The target is a DUF2199 domain-containing protein: MRRCHCCGDELDDKNLRWEYEFPDELVDDQDEITYRSRSVILSASGSFLRCIAPIRLDNGSIARFSIWVAILDDVKRVMAAGRAGGDAWASLKFTGVLANRLRPWPAIYRPVVSVAVSEPDLVPLLVGSRDPHMLDVLTHVWPHADVVRQREQHG

The starting nanobody, numbered sequentially along its chain, is: EVQLLESGGGEVQPGGSLRLSCAASGFTVRTSVMSWYRQAPGKQREWVSVIGILGLTTYAESVKGRFTISRDNAKNTLYLQMSSLRAEDTAVYYCVREAYDRDSIFGELKEYWGQGTLVTVKP

Structure prediction before any mutation:
Amino acid sequence: MRRCHCCGDELDDKNLRWEYEFPDELVDDQDEITYRSRSVILSASGSFLRCIAPIRLDNGSIARFSIWVAILDDVKRVMAAGRAGGDAWASLKFTGVLANRLRPWPAIYRPVVSVAVSEPDLVPLLVGSRDPHMLDVLTHVWPHADVVRQREQHG
Amino acid sequence: EVQLLESGGGEVQPGGSLRLSCAASGFTVRTSVMSWYRQAPGKQREWVSVIGILGLTTYAESVKGRFTISRDNAKNTLYLQMSSLRAEDTAVYYCVREAYDRDSIFGELKEYWGQGTLVTVKP
């Protein structure tokens, strides 16, 4: 059994993952949704792709935030890449807006982010941002206790 | 098939330098999340450095300013340039590919590890 040596918590994959079911702007406006899958939401107010933001923690683990990115440009190209798969998907890069507030960093609101895929079987990742605070989130090593403490409460 | 082969380890005097290499096959290093970990005898594995898909690099505080992660497209190879080496840097160093699997909405992390290369900094 793997345990964090600084806090004793079990290093279970469930403790290191965060899921946002909808873009924040659609939580109370789901009637706007015209198409929904596990990784795509199309709506009157925008088109969204589920991406992963991997956040490095000081105990050596990686917190994974499964979040929505509003596609800023080239929506047709992004969707076509998703349908085609293969090399088209693996080469996908685009700019978008992060559509979820991450609980450990609640002040960061709708930052412009860069998204990239690298292999046919891999998810789109947040790989950069023009927002300096969001860039810090993606490139800094964070105290694991502070991040894990902010986990969403569920049954 | 993903394969990672580290080399370049050895014995070095304090203050010395080494360059570790990780030859990769079965995927493209340039567009992958690649990292180095190390494990000293009797200690837990410790993250050292990562280079992201667009080339952004991050370092553990203990190595910042002394170690540089880089890659070479033509050789599909990841590097760790180590300088100002100290006794506490003695460890087996591992090259790791971090992949976030599309089959899960959580982006489940799959880690592909090399076999490691030993770095010994003499007292």

All structures and outcomes here are computed predictions, and none has been tested experimentally.

## Variant 1: Phe106

With phenylalanine 106 to tryptophan in the binder's CDR3, the modelled complex seems more loosely bound. Phe106 rests against target Arg17 and Glu19, whereas the tryptophan variant cannot be placed reliably. Both side chains are aromatic, so the larger ring may simply fit less well.

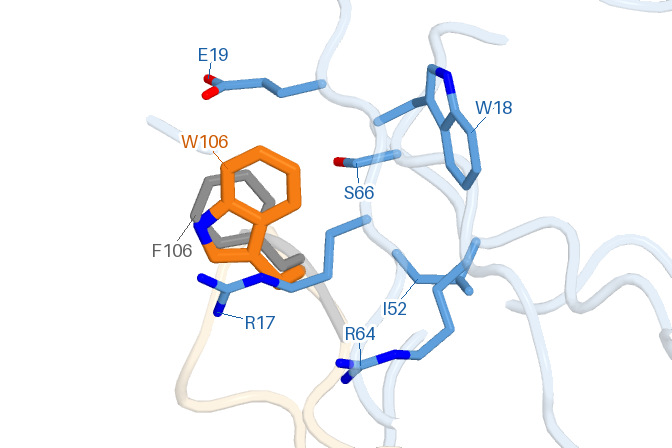
Phenylalanine 106 to tryptophan, with the old side chain gray, the new one orange, and target residues including Arg17 and Glu19 blue. In every panel, a dashed line is a polar contact in that particular model; the description keeps to bonds found in a majority of the models.

## Variant 2: Ser104

Serine 104 to glutamine in CDR3 is predicted to be strongly affinity-lowering. Ser104 only grazes target Arg38 and Val123, yet glutamine leaves the binding geometry uncertain. Lost contacts explain little here, but the loop may need a small residue.

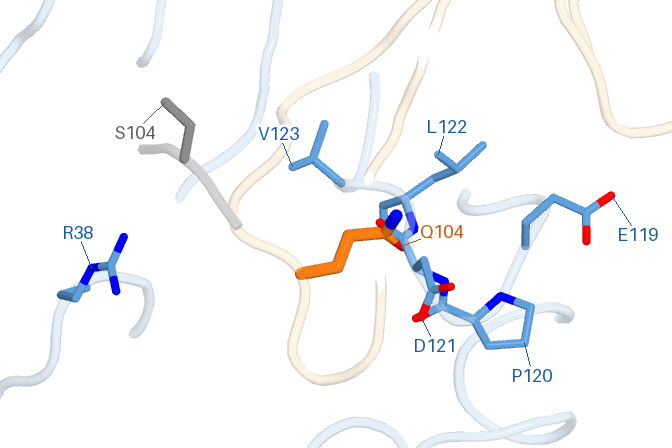
Serine 104 to glutamine, overlaid on the template's pose near target Arg38 and Val123.

## Variant 3: Val33

With valine 33 to tyrosine in CDR1, affinity is estimated to be lower than the template's. Val33 makes marginal contact with target Leu125, and the variant has no dependable placement. Light contact need not mean spare room, and tyrosine is probably too bulky.

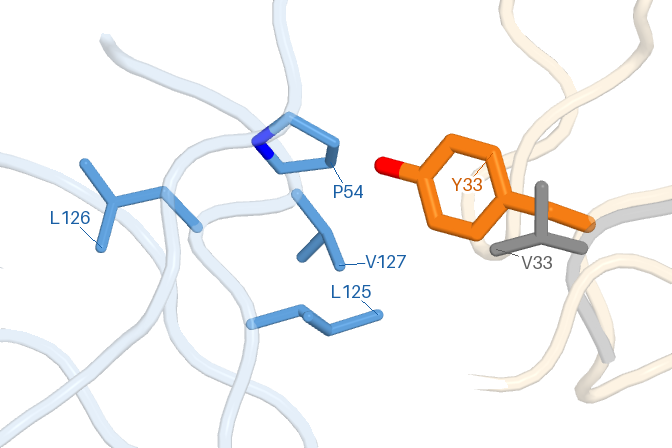
Valine 33 to tyrosine, beside target Pro54, Leu125 and Val127.

## Variant 4: Arg97

Introducing arginine 97 to asparagine in CDR3 is expected to lower binding sharply. Arg97 just reaches target Glu119 and Leu122, while asparagine's contacts are uncertain. A shorter, neutral side chain plausibly gives up an attraction to that glutamate.

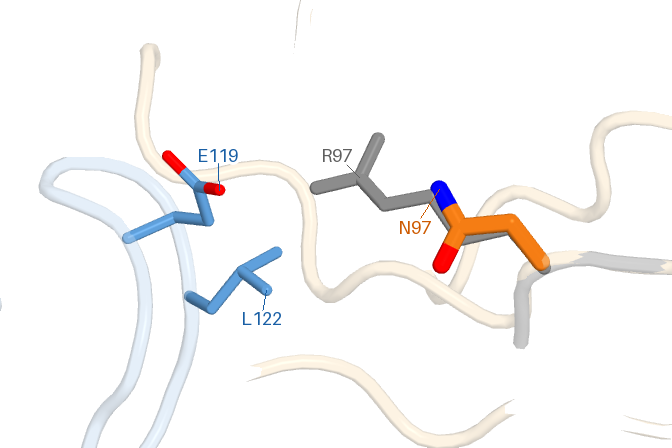
Arginine 97 to asparagine, overlaid on the template's pose near target Glu119 and Leu122.

## Variant 5: Ser104

Serine 104 to leucine within CDR3 strongly disfavors predicted binding. Serine's slight contacts with target Arg38 and Val123 give way to an unresolved arrangement. Polar glutamine and nonpolar leucine both fare badly, which points to size or loop shape more than polarity.

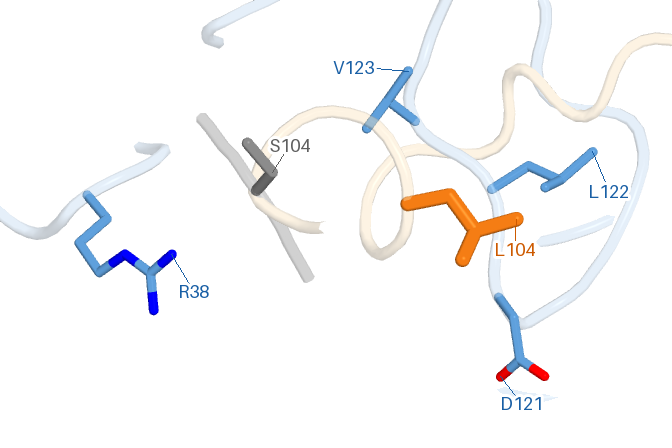
Serine 104 to leucine, overlaid on the template's pose near target Arg38 and Val123.

## Variant 6: Asp101

With aspartate 101 to proline in CDR3, the modelled complex seems far more loosely bound. Asp101 brushes target Asp121, Leu122 and Val123, and the variant's position is unclear. The flanking binder residues, Tyr100 and Arg102, form backbone hydrogen bonds with target Val123 and Asp121, respectively. Proline restricts backbone geometry and may distort that pairing.

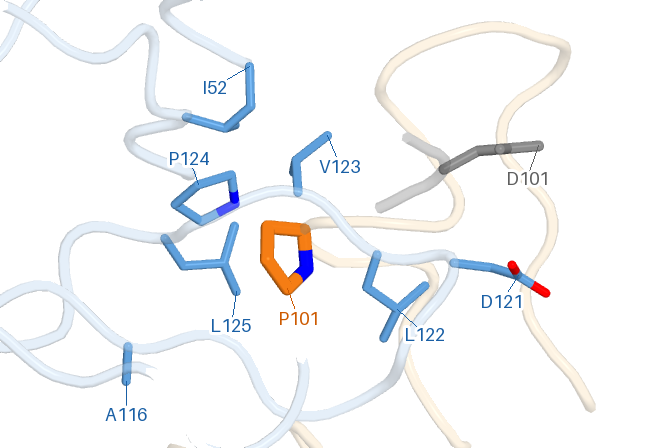
Aspartate 101 to proline, overlaid on the template's pose near target Asp121, Leu122 and Val123.

## Variant 7: Thr31

Threonine 31 to serine in CDR1 is predicted to be affinity-preserving. The backbone hydrogen bond to target Ser118 survives, and the new serine also lies against that residue. Threonine's extra methyl group appears dispensable, but with no clear gain, the template keeps Thr31.

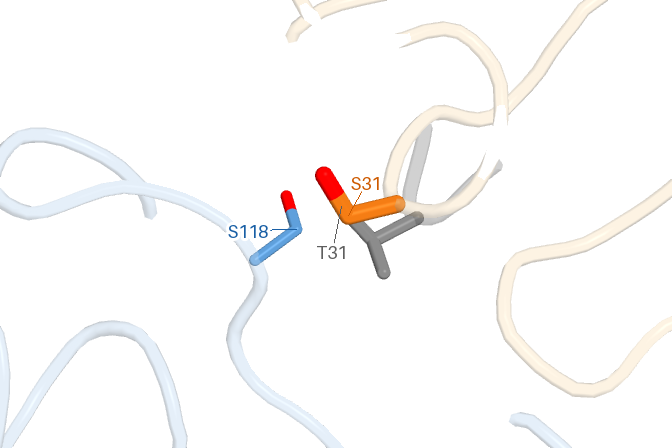
Threonine 31 to serine, beside target Ser118.

## Variant 8: Glu98

With glutamate 98 to tyrosine in CDR3, affinity is estimated to be far below the template's. Glu98 forms a salt bridge with target Arg56, and no trustworthy arrangement emerges for tyrosine. Losing the negative charge is a likely cause, though added bulk could contribute.

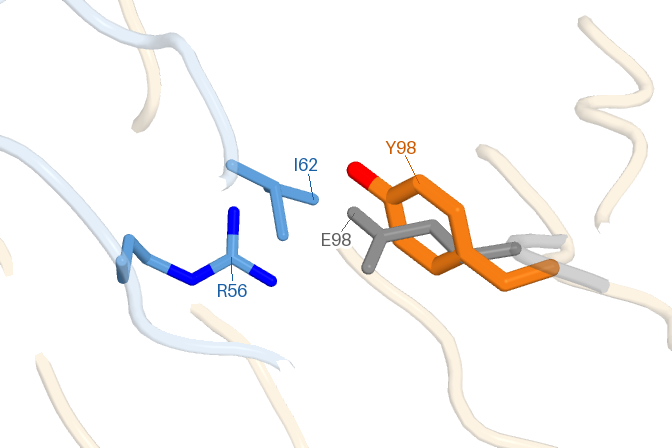
Glutamate 98 to tyrosine, overlaid on the template's pose near target Arg56 and Ile62.

## Variant 9: Tyr100

Introducing tyrosine 100 to threonine in CDR3 is expected to lower binding greatly. Tyr100 nestles against target Pro54, Arg64 and Leu125 while pairing its backbone with Val123. The variant's contacts are uncertain. Threonine could in principle keep the backbone bond, but is probably too small to cover the same surface.

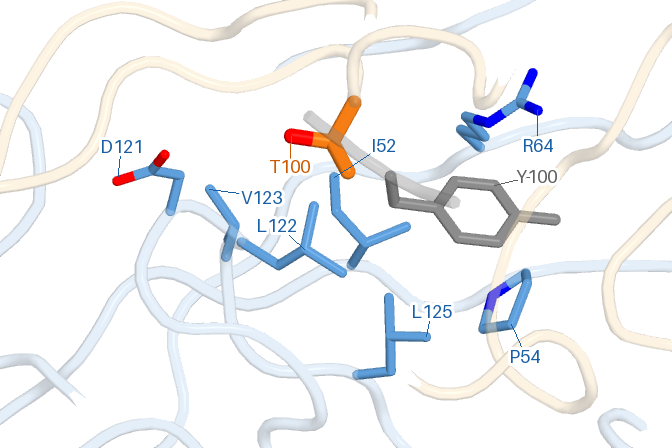
Tyrosine 100 to threonine, among target Pro54, Arg64, Val123 and Leu125.

## Variant 10: Leu54

Leucine 54 to glycine within CDR2 favors predicted binding. Leucine sits against target Val127, which glycine hardly reaches, and binder Arg30 now approaches the similarly charged target Lys93. Neither change explains the gain, although glycine might let the loop adopt a less strained shape. Gly54 joins the template.

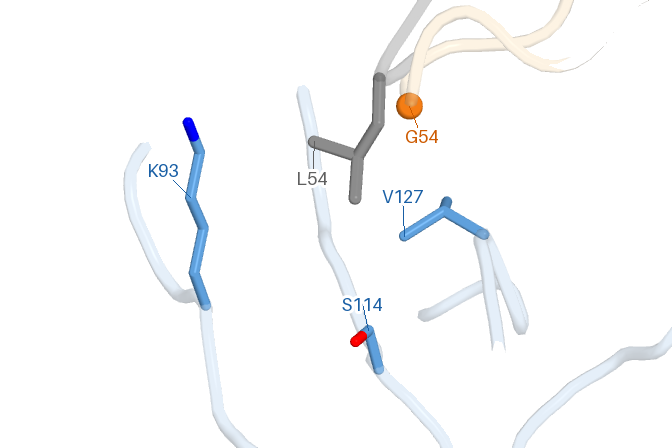
Leucine 54 to glycine, with target Lys93, Ser114 and Val127.

## Variant 11: Glu108

With glutamate 108 to threonine in CDR3, the modelled complex seems more tightly bound. In the starting design, Glu108 forms a salt bridge with target Arg17 but lies near negatively charged Asp13. In the current template it only skims target Arg64, as does threonine. The contacts offer no clear explanation, though shedding a poorly paired charge may help. Thr108 is carried forward.

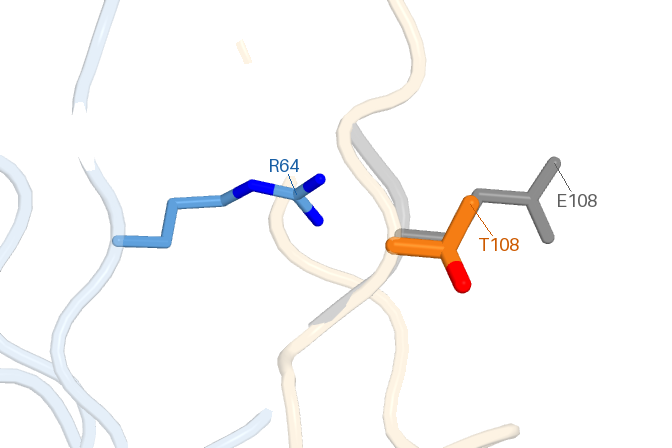
Glutamate 108 to threonine, beside target Arg64.

## Variant 12: Glu98

Glutamate 98 to arginine in CDR3 is predicted to be strongly affinity-lowering. The template retains the salt bridge to target Arg56, while the variant cannot be positioned with confidence. Reversing the charge presumably turns attraction into repulsion.

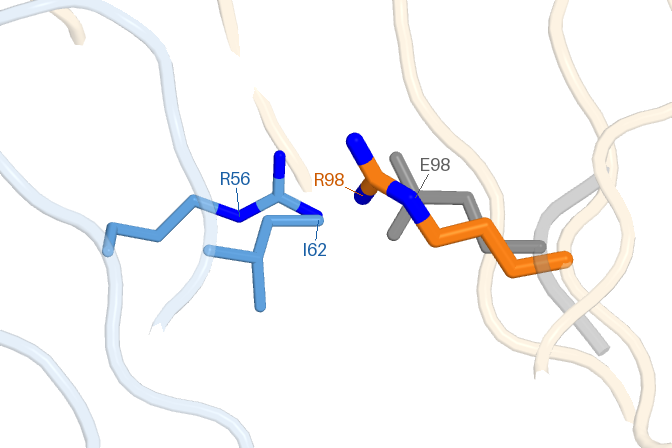
Glutamate 98 to arginine, overlaid on the template's pose near target Arg56 and Ile62.

## Variant 13: Glu98

With glutamate 98 to tyrosine, now alongside binder Gly54 and Thr108, affinity is estimated to be far below the template's. Tyrosine cannot form the salt bridge with target Arg56, and its placement is again uncertain. The other mutations apparently do not relieve the need for that charge pair.

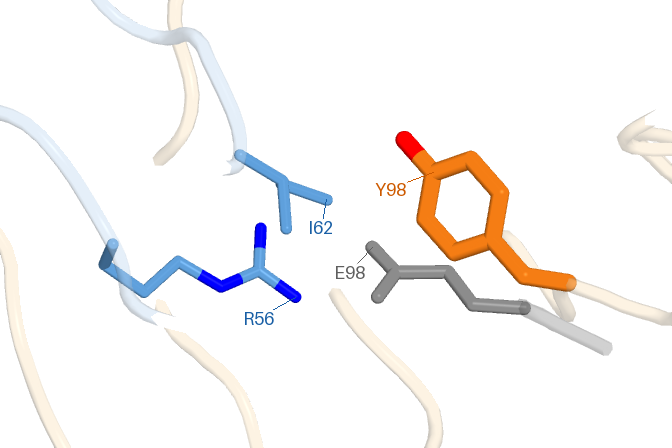
Glutamate 98 to tyrosine, overlaid on the updated template's pose near target Arg56 and Ile62.

## Variant 14: Asp101

Introducing aspartate 101 to tyrosine in CDR3 is expected to raise binding greatly. Aspartate makes only glancing contact with target Asp121, Leu122 and Val123, whereas tyrosine settles against Asp121 and Leu122. The gain may come from burying more surface and removing a negative charge beside the target's aspartate. Unlike proline, tyrosine imposes no unusual backbone restriction. Tyr101 enters the template.

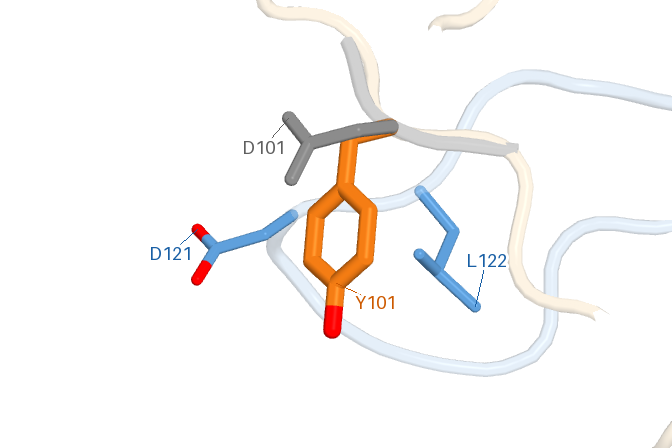
Aspartate 101 to tyrosine, beside target Asp121 and Leu122.

## Variant 15: Arg102

Arginine 102 to tyrosine within CDR3 strongly disfavors predicted binding. Arg102 lies along target Trp89, Asp121, Leu122 and Val123, and hydrogen-bonds to the backbones of Pro120 and Asp121. The variant has no reliable binding geometry. A rigid, neutral ring probably cannot reproduce arginine's reach and hydrogen bonding, so Arg102 stays.

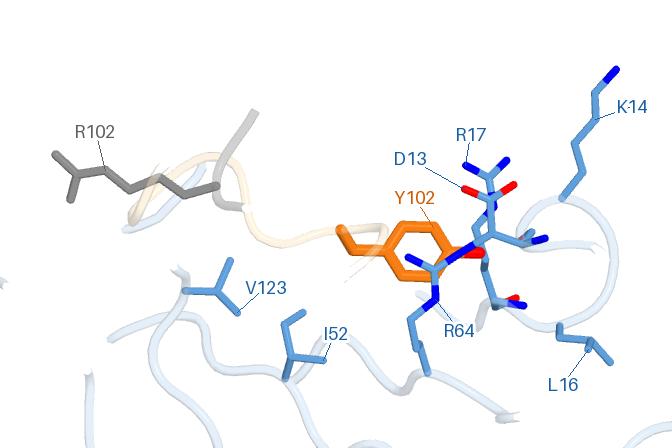
Arginine 102 to tyrosine, overlaid on the template's pose with target Arg17, Arg64 and Val123.

## The resulting design and its interface

The best design overall combines leucine 54 to glycine, glutamate 108 to threonine and aspartate 101 to tyrosine. It is predicted to bind far better than the starting nanobody, with a confidently modelled interface.

Its sequence is: EVQLLESGGGEVQPGGSLRLSCAASGFTVRTSVMSWYRQAPGKQREWVSVIGIGGLTTYAESVKGRFTISRDNAKNTLYLQMSSLRAEDTAVYYCVREAYYRDSIFGTLKEYWGQGTLVTVKP

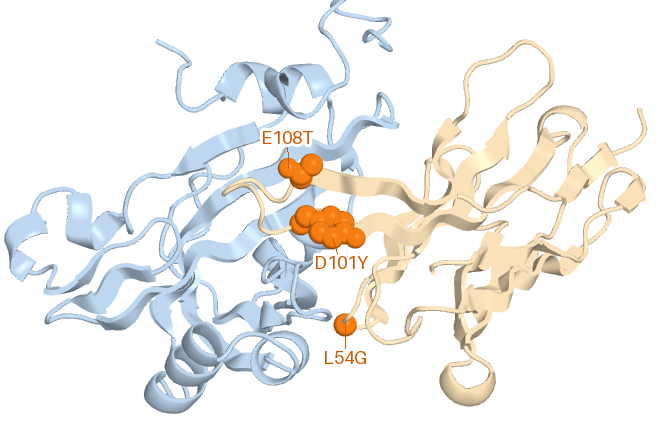
The whole final complex, with the target pale blue, the binder pale orange and the side chains that differ from the start as orange spheres.

The predictions favor a binder whose CDR3 pairs its backbone with target Asp121 and Val123 and covers the surrounding surface with large side chains: aromatic Tyr100 and Tyr101, and long, hydrogen-bonding Arg102. They also favor complementary charges, with binder Glu98 bridging to target Arg56 and, in the final model, binder Arg97 bridging to target Glu119. Binder Phe106 suits the patch formed by target Arg17, Trp18, Glu19 and Ser66.

Binder Trp47, Val50, Ile53, Leu56 and Ile105 add nonpolar contacts, and Thr58 and Gly107 add hydrogen bonds, though no variant tests these positions. Elsewhere on the binder, the predictions accept serine or threonine at 31, and prefer glycine to leucine at 54 and threonine to glutamate at 108. They argue against extra bulk at 33, 104 and 106, proline at 101, a small residue at 100, and giving up the charged side chains at 97, 98 and 102.